# Editing an antibody against a winged helix protein

The target is a winged helix-turn-helix domain-containing protein from Methanosarcinaceae. Its site is largely helical and mixes glutamates with aromatic and aliphatic side chains.

Target sequence: MPENMNMPENMNLKIGEAAGVLYHRLEEGECSLNQVKTHLSANGFDSQMALMSIGWLAREDKISLDKKSNRWYVRLK

Starting antibody Fv: VH: EVQLVQSGAEVKKPGSSVKVSCKASGGTFRNDAISWVRQAPGQGLEWMGGILLINGNTNYAQKFQGRVTITADESTSTAYMELSSLRSEDTAVYYCARIEWKLGSKSPVFHSWGQGTLVTVSS VL: NFMLTQPHSVSESPGKTVTISCTRSSGDIERAYVYWYQQRPGSAPTTVIYRNDKRPSGVPDRFSGSIDSSSNSASLTISGLKTEDEADYYCQSADLSTGRKVFGGGTKLTVL

The predicted pose of the binder on its target:
Amino acid sequence: MPENMNMPENMNLKIGEAAGVLYHRLEEGECSLNQVKTHLSANGFDSQMALMSIGWLAREDKISLDKKSNRWYVRLK
Amino acid sequence: EVQLVQSGAEVKKPGSSVKVSCKASGGTFRNDAISWVRQAPGQGLEWMGGILLINGNTNYAQKFQGRVTITADESTSTAYMELSSLRSEDTAVYYCARIEWKLGSKSPVFHSWGQGTLVTVSS
Amino acid sequence: NFMLTQPHSVSESPGKTVTISCTRSSGDIERAYVYWYQQRPGSAPTTVIYRNDKRPSGVPDRFSGSIDSSSNSASLTISGLKTEDEADYYCQSADLSTGRKVFGGGTKLTVL
């Protein structure tokens, strides 16, 4: 790539970092989707990244998503 | 298996500081969360704080806020806990504990504990 | 902030079953995970139960954990007691709003 070109941020690495932050939060207890977003925002990740981190952990089969009273919750398996 | 090896016992005077190290072997240090827990003689376990190594964010128990500093050095796979303004009631065994996240692994996360570091604060 | 209350001590004979309780003073215990640690005399703690009811590799299946939402408590149950189970046992949970961890006061288990 040209030396003066802005390199795209490595999204795979950032998504992995967000997933790690989420994982360690889930070691404490369940999260609603809103609580996931709030926690990841406090750690420097926007809402899109927060949702992608859920997808990352789901692909690794580390979480379950449960619906309670019309709200989605995330827990570690 | 991941192992945590802590620095040796220390004797300190009131008003001084102590810095305890916790060196991790095995696993990927950056993916870990490190907690510090102390235990005064004859007493229970007391959580002091922790650090999330992915981003360096720390969280401290309210009791120790302002006196404790937790840091880490990724290049040496070592976490540190520094406690300042020591008093005799800070005499305790100080433990580090580790939770690791393994990429691509379905297995449960292991909790590893260091062997403990005795800090004695005496006049 | 909340507290986790454990009995100070429990005792039971080899081969029998003991249950150690851990009661959370505020907030729902079922929303935060409970961890249990065993500490033998002179040793560092080890994890015997994580995330309410799961055993790390190497922990015998006679150790089990449970949650009772109606009493806002967790329990560690040890069946088939052995003399090597004589230890201090601590529960731990988290304040989900701050991420701070809280330990129970600990329970000394004596196997007579």
């Amino acid at each position: 790539m040209p030396e003066n070109m802005n390199m795209p941020e490595n999204m795979n690495l950032k998504i992995g970092e967000a997933a790690g932050v989420l994982y360690h939060r889930l070691e404490e207890g369940e999260c609603s989707l809103n609580q996931v977003k709030t926690h990841l925002s406090a750690n420097g990740f926007d809402s899109q990244m927060a949702l992608m981190s859920i997808g990352w952990l789901a692909r690794e089969d580390k979480i379950s998503l449960d619906k309670k009273s019309n709200r989605w919750y995330v827990r570690l398996k | 298996e991941v192992q945590l090896v802590q620095s040796g016992a220390e004797v300190k005077k009131p008003g001084s500081s102590v810095k305890v190290s916790c060196k991790a072997s095995g696993g990927t240090f950056r993916n870990d969360a490190i907690s510090w827990v102390r235990q005064a003689p004859g007493q229970g376990l007391e959580w002091m704080g922790g650090i999330l190594l992915i981003n360096g964010n720390t969280n401290y128990a309210q009791k120790f806020q302002g006196r404790v500093t937790i840091t880490a050095d990724e290049s040496t796979s070592t976490a540190y806990m520094e406690l300042s303004s020591l008093r005799s009631e800070d005499t305790a065994v100080y433990y580090c504990a580790r939770i690791e996240w393994k990429l691509g692994s379905k297995s449960p996360v292991f909790h590893s504990w260091g062997q403990g570091t005795l800090v004695t604060v005496s006049s | 902030n909340f507290m986790l209350t454990q009995p100070h001590s429990v005792s039971e004979s080899p081969g029998k079953t003991v249950t150690i309780s851990c009661t959370r003073s505020s907030g729902d215990i079922e929303r935060a995970y409970v961890y249990w640690y065993q500490q033998r005399p002179g040793s560092a703690p080890t994890t015997v139960i994580y995330r309410n009811d799961k055993r790390p590799s190497g922990v015998p299946d006679r150790f089990s954990g449970s949650i009772d939402s109606s009493s806002n408590s967790a329990s560690l149950t040890i069946s088939g007691l052995k003399t090597e189970d004589e230890a201090d046992y601590y529960c731990q949970s988290a304040d989900l709003s701050t991420g701070r961890k809280v330990f129970g006061g600990g329970t000394k288990l004596t196997v007579l």

HC and LC mark the antibody's heavy and light chains, each numbered sequentially. The parent is the best design so far. Every structure and outcome here is predicted, and none is measured.

## Trial 1

Problem: What follows from HC Arg30 to Tyr with HC Asn57 to His?

Solution: Predicted affinity holds steady, so the parent stays. In CDR-H1, a hydrogen bond replaces the salt bridge to target Glu17, perhaps compensating for it. In CDR-H2, histidine loses the hydrogen bond to target Asn43.

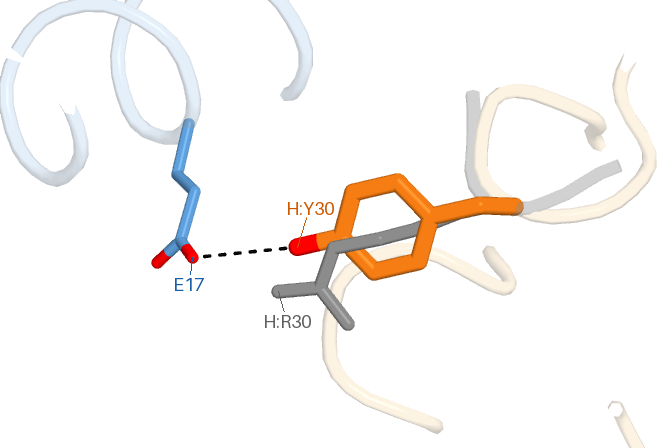
HC Arg30 to Tyr beside target Glu17, with the old side chain gray, the new orange and the target blue. In every panel, a dashed line is a polar contact in that particular model; a bond that most other predictions lack is treated as absent in the text.

## Trial 2

Problem: How do HC Ile99 to Arg and HC Val109 to Pro fare in CDR-H3?

Solution: Predicted affinity rises, and both are kept. Arginine still lies against target Glu27 but leaves His24, while proline only grazes target Tyr23. Lost contacts cannot explain the gain; positive charge may suit this acidic patch, or proline may stiffen the loop.

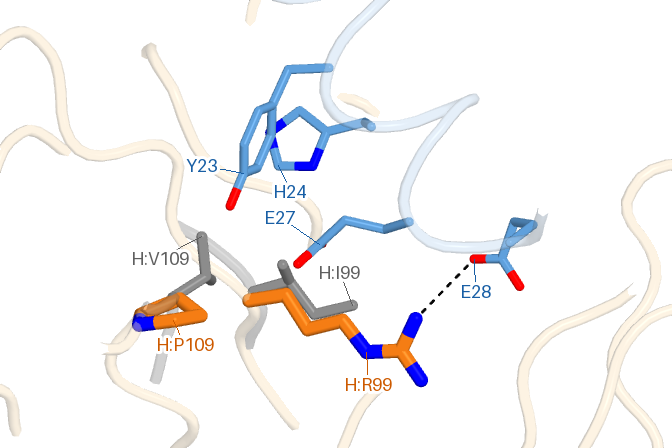
HC Ile99 to Arg and Val109 to Pro, with target Tyr23, His24, Glu27 and Glu28.

## Trial 3

Problem: What does HC Leu103 to Pro do in CDR-H3?

Solution: This edit is kept, as predicted affinity rises. Proline gives up packing against target Trp56, while LC Arg31 regains a backbone hydrogen bond to target Glu30. Proline's restricted backbone may favor the loop's bound shape.

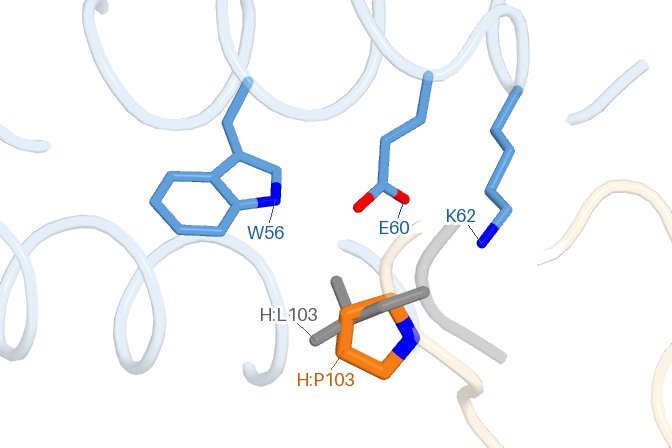
HC Leu103 to Pro, with target Trp56, Glu60 and Lys62.

## Trial 4

Problem: What happens with LC Arg31 to Thr and LC Tyr33 to Thr in CDR-L1?

Solution: Predicted affinity is about level; neither is kept. LC Thr31 loses the salt bridge and backbone bond to target Glu30, but LC Thr33 adds hydrogen bonds to the target backbone at Glu27 and Glu28. These changes may cancel.

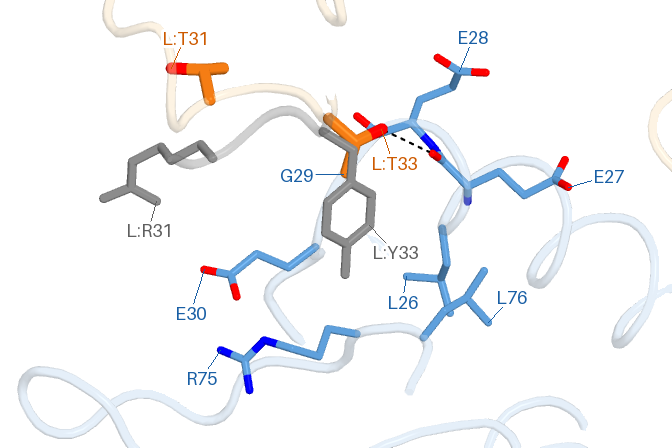
LC Arg31 to Thr and Tyr33 to Thr, with target Leu26 through Glu30.

## Trial 5

Problem: What comes of HC Asp32 to His with HC Trp101 to Val?

Solution: Predicted affinity falls sharply, and the parent stays. The CDR-H3 tryptophan covers target Ala19, Gly20, Tyr23 and Leu57; valine reaches only Tyr23 and Lys62. Backbone hydrogen bonds from HC Gly104 and Ser105 also vanish. HC position 32 hardly meets the target either way, making valine the likelier cause, though this pair cannot isolate it.

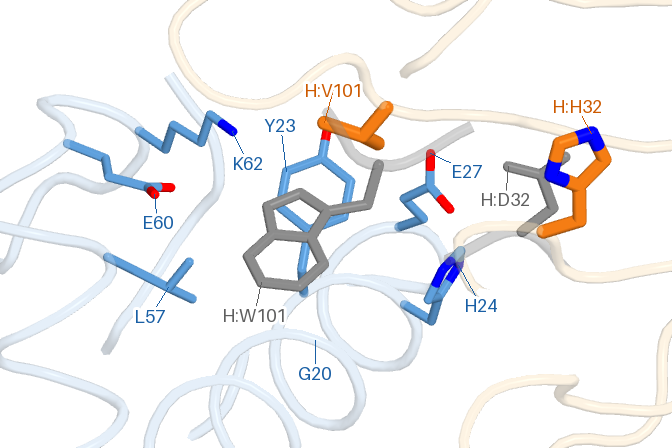
HC Asp32 to His and Trp101 to Val, with target Gly20, Tyr23, His24 and Leu57.

## Trial 6

Problem: How does HC Trp101 to Tyr compare?

Solution: Predicted affinity scarcely moves, so tryptophan stays. Tyrosine retains packing with target Gly20, Tyr23 and Leu57, adds His24 and Lys62, and hydrogen-bonds to Glu60. Another broad aromatic ring apparently serves here.

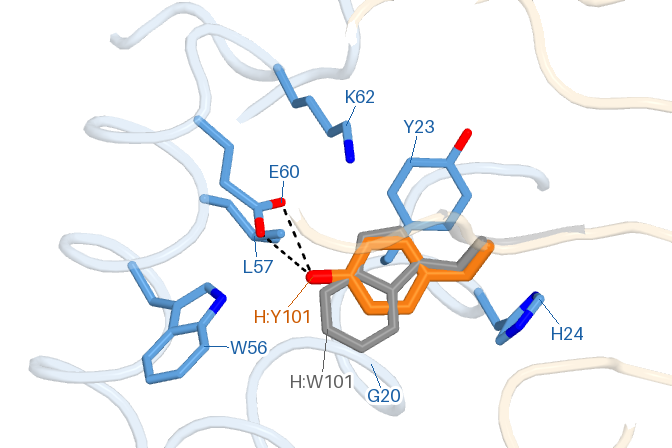
HC Trp101 to Tyr, with target Gly20, Tyr23, Leu57 and Glu60.

## Trial 7

Problem: What is the effect of HC Asn55 to Asp plus LC Ala32 to Leu?

Solution: Both are dropped because predicted affinity falls. Aspartate, lacking an amide donor, loses the CDR-H2 hydrogen bond to target Asn43. Leucine, like alanine, only brushes target Glu28 and Gly29. The lost bond is a plausible cause, but leucine's bulk could contribute.

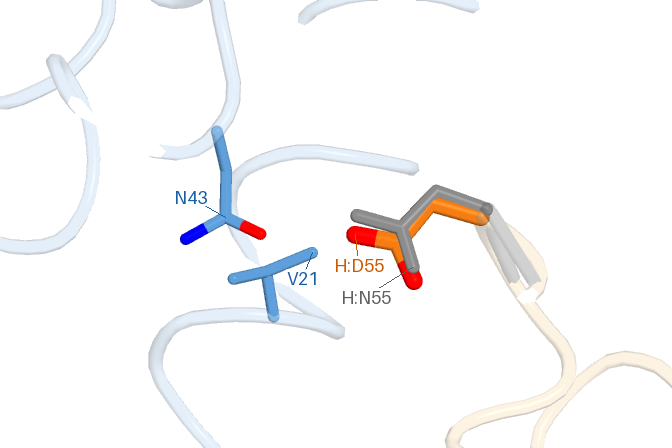
HC Asn55 to Asp, with target Val21 and Asn43.

## Trial 8

Problem: What do LC Tyr33 to Asn and LC Lys101 to Arg do together?

Solution: Predicted affinity rises, giving a new parent. Asparagine trades some packing for hydrogen bonds to the target backbone at Leu26 and Glu27. In CDR-L3, arginine forms a salt bridge with target Glu28, which the parent's lysine hardly reaches. LC Glu30 also gains a backbone hydrogen bond to target Arg75. Either edit, or both, may be responsible.

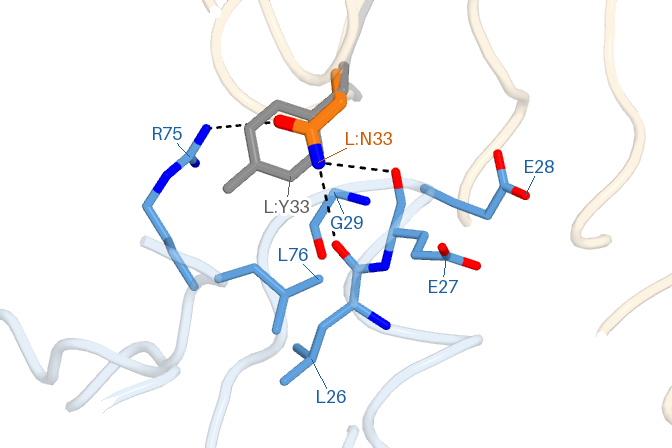
LC Tyr33 to Asn, with target Leu26 through Gly29, Arg75 and Leu76.

## Trial 9

Problem: How does HC Ala33 to Ser fare alongside HC Asn57 to His?

Solution: Predicted affinity is essentially unchanged, and the parent stays. Serine rests against target His24 as alanine does, and histidine here keeps the hydrogen bond to target Asn43 while adding packing. Both seem to fill the existing roles.

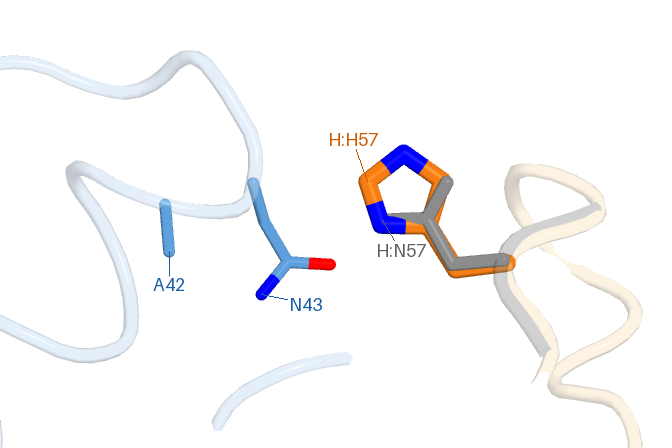
HC Asn57 to His, with target Ala42 and Asn43.

## Trial 10

Problem: What follows from LC Ala32 to Asn?

Solution: With predicted affinity about level, alanine stays. Either residue merely skims target Glu28 and Gly29, so the amide apparently finds no partner.

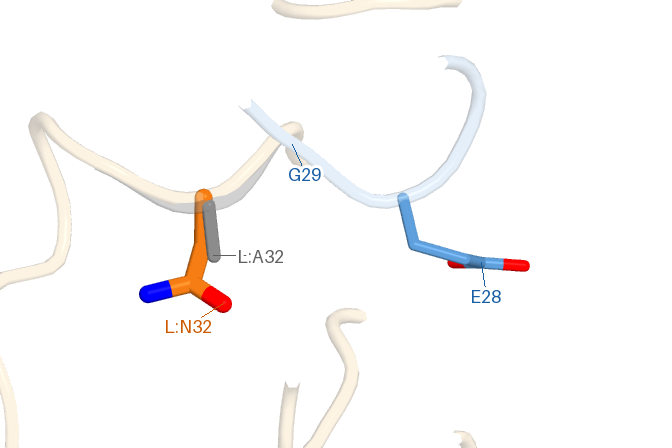
LC Ala32 to Asn, with target Glu28 and Gly29.

## Trial 11

Problem: What happens with HC Ala33 to Val and LC Ala94 to Asp?

Solution: Predicted affinity holds; neither is kept. Valine maintains contact with target His24. Aspartate brings like charge near target Glu28, which loses its salt bridge to HC Arg99. The contacts do not explain why this is tolerated.

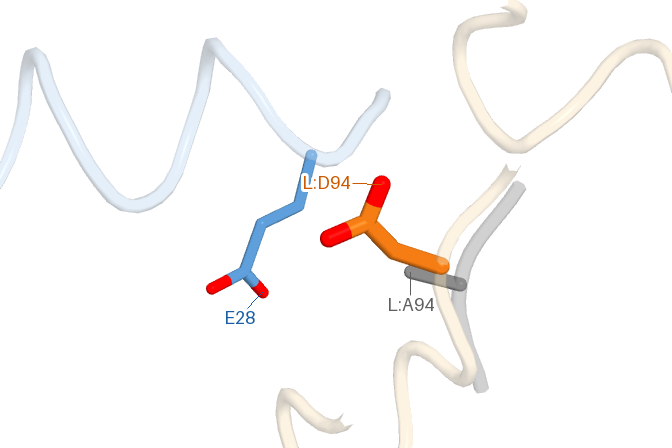
LC Ala94 to Asp, with target Glu28.

## Trial 12

Problem: What results from HC Leu52 to Phe with HC Arg99 to Lys?

Solution: Predicted affinity falls, so the parent stays. Phenylalanine touches target His24 but loses Val21, and lysine loses the salt bridge to target Glu28. Both edits preserve chemical class, suggesting that shape matters at one position or both.

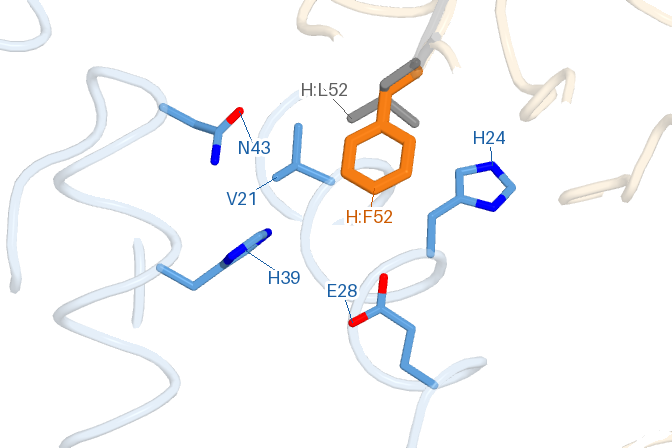
HC Leu52 to Phe, with target Val21, His24 and Glu28.

## Trial 13

Problem: What does HC Ser105 to Tyr do in CDR-H3?

Solution: Little changes in predicted affinity, and serine stays. The hydrogen bond to target Lys62 comes from this residue's backbone, which probably explains why the side chain can vary.

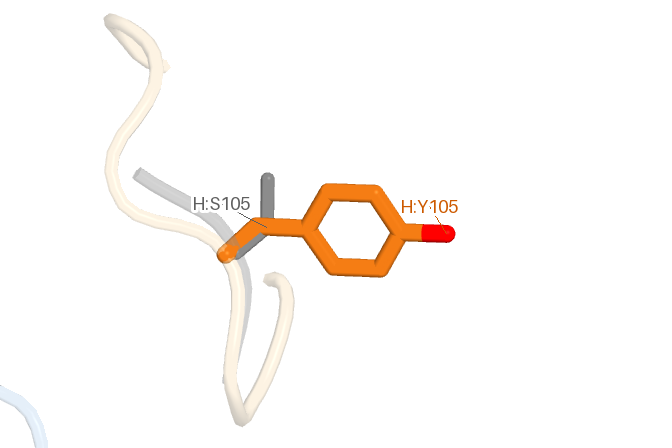
HC Ser105 to Tyr, with no target residue near enough to draw.

## Trial 14

Problem: How do HC Lys106 to Asp and LC Ala32 to Gly fare?

Solution: Predicted affinity remains similar; neither is kept. The charge reversal occurs where there is no lasting target contact, and glycine only grazes the site. Both positions appear peripheral.

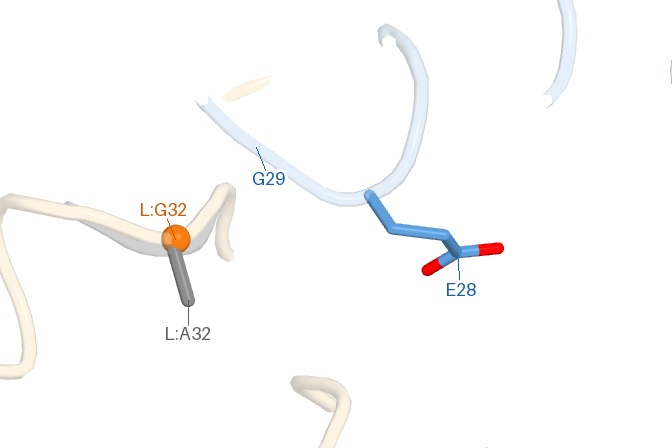
LC Ala32 to Gly, with target Glu28 and Gly29.

## Trial 15

Problem: What does HC Trp101 to Val do alone?

Solution: Predicted affinity falls, and tryptophan stays. Valine keeps target Tyr23 but loses Ala19, Gly20 and Leu57, suggesting it is too small for this surface. The fall is milder than in trial 5, but the parents differ, so the gap cannot be assigned to HC His32.

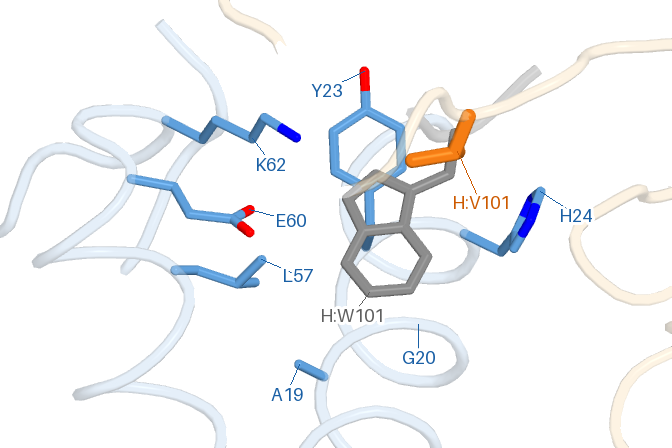
HC Trp101 to Val, with target Ala19, Gly20, Tyr23 and Leu57.

## Trial 16

Problem: What comes of HC Ile54 to Lys with LC Asn33 to Thr?

Solution: The pair is dropped as predicted affinity falls. Lysine loses packing against target Gly20, and HC Arg30 loses its salt bridge to target Glu17, perhaps through crowding of positive charge. Threonine bonds to the target backbone at Glu27 and Glu28 but misses Leu26. Neither edit is isolated.

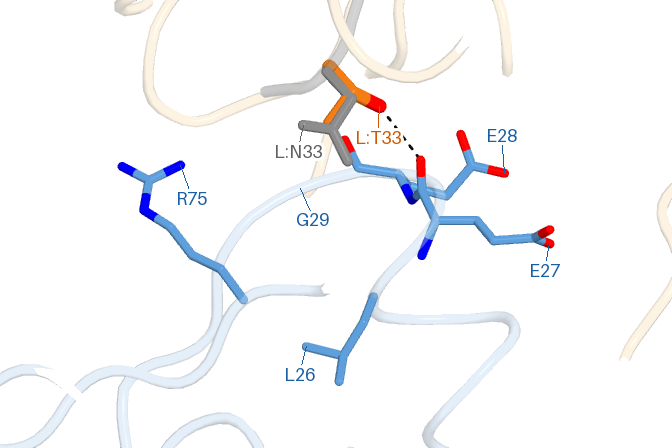
LC Asn33 to Thr, with target Leu26 through Gly29 and Arg75.

## What this target wants

The best design comes from trial 8 and carries HC Ile99 to Arg, Leu103 to Pro and Val109 to Pro, with LC Tyr33 to Asn and Lys101 to Arg. Its predicted affinity is far above the start's, and its interface is modelled confidently.

Final sequence: VH: EVQLVQSGAEVKKPGSSVKVSCKASGGTFRNDAISWVRQAPGQGLEWMGGILLINGNTNYAQKFQGRVTITADESTSTAYMELSSLRSEDTAVYYCARREWKPGSKSPPFHSWGQGTLVTVSS VL: NFMLTQPHSVSESPGKTVTISCTRSSGDIERANVYWYQQRPGSAPTTVIYRNDKRPSGVPDRFSGSIDSSSNSASLTISGLKTEDEADYYCQSADLSTGRRVFGGGTKLTVL

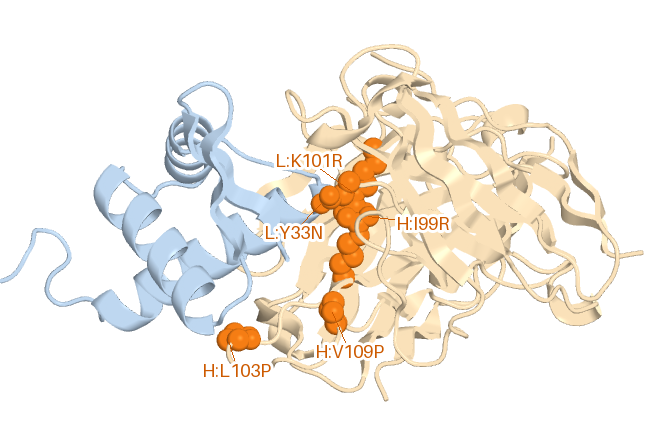
The final complex, with the target pale blue, the binder pale orange and side chains differing from the start as orange spheres.

The predictions favor a large aromatic at HC 101, tryptophan or tyrosine, across target Gly20, Tyr23 and Leu57. They also favor proline at HC 103, amid the backbone hydrogen bonds to target Glu60 and Lys62.

Paired edits give less certain support for arginines at HC 99 and LC 101 beside target Glu28, proline at HC 109, and asparagine at LC 33 against the target backbone. They likewise support aliphatic HC Leu52 and Ile54 along the target helix, and neutral HC Asn55 facing target Asn43.

The predictions argue against shrinking HC 101 to valine and, more tentatively, against aspartate at HC 55, phenylalanine at HC 52 and lysine at HC 54 or 99. The edits tried at HC 105, HC 106 and LC 32 bring no predicted gain.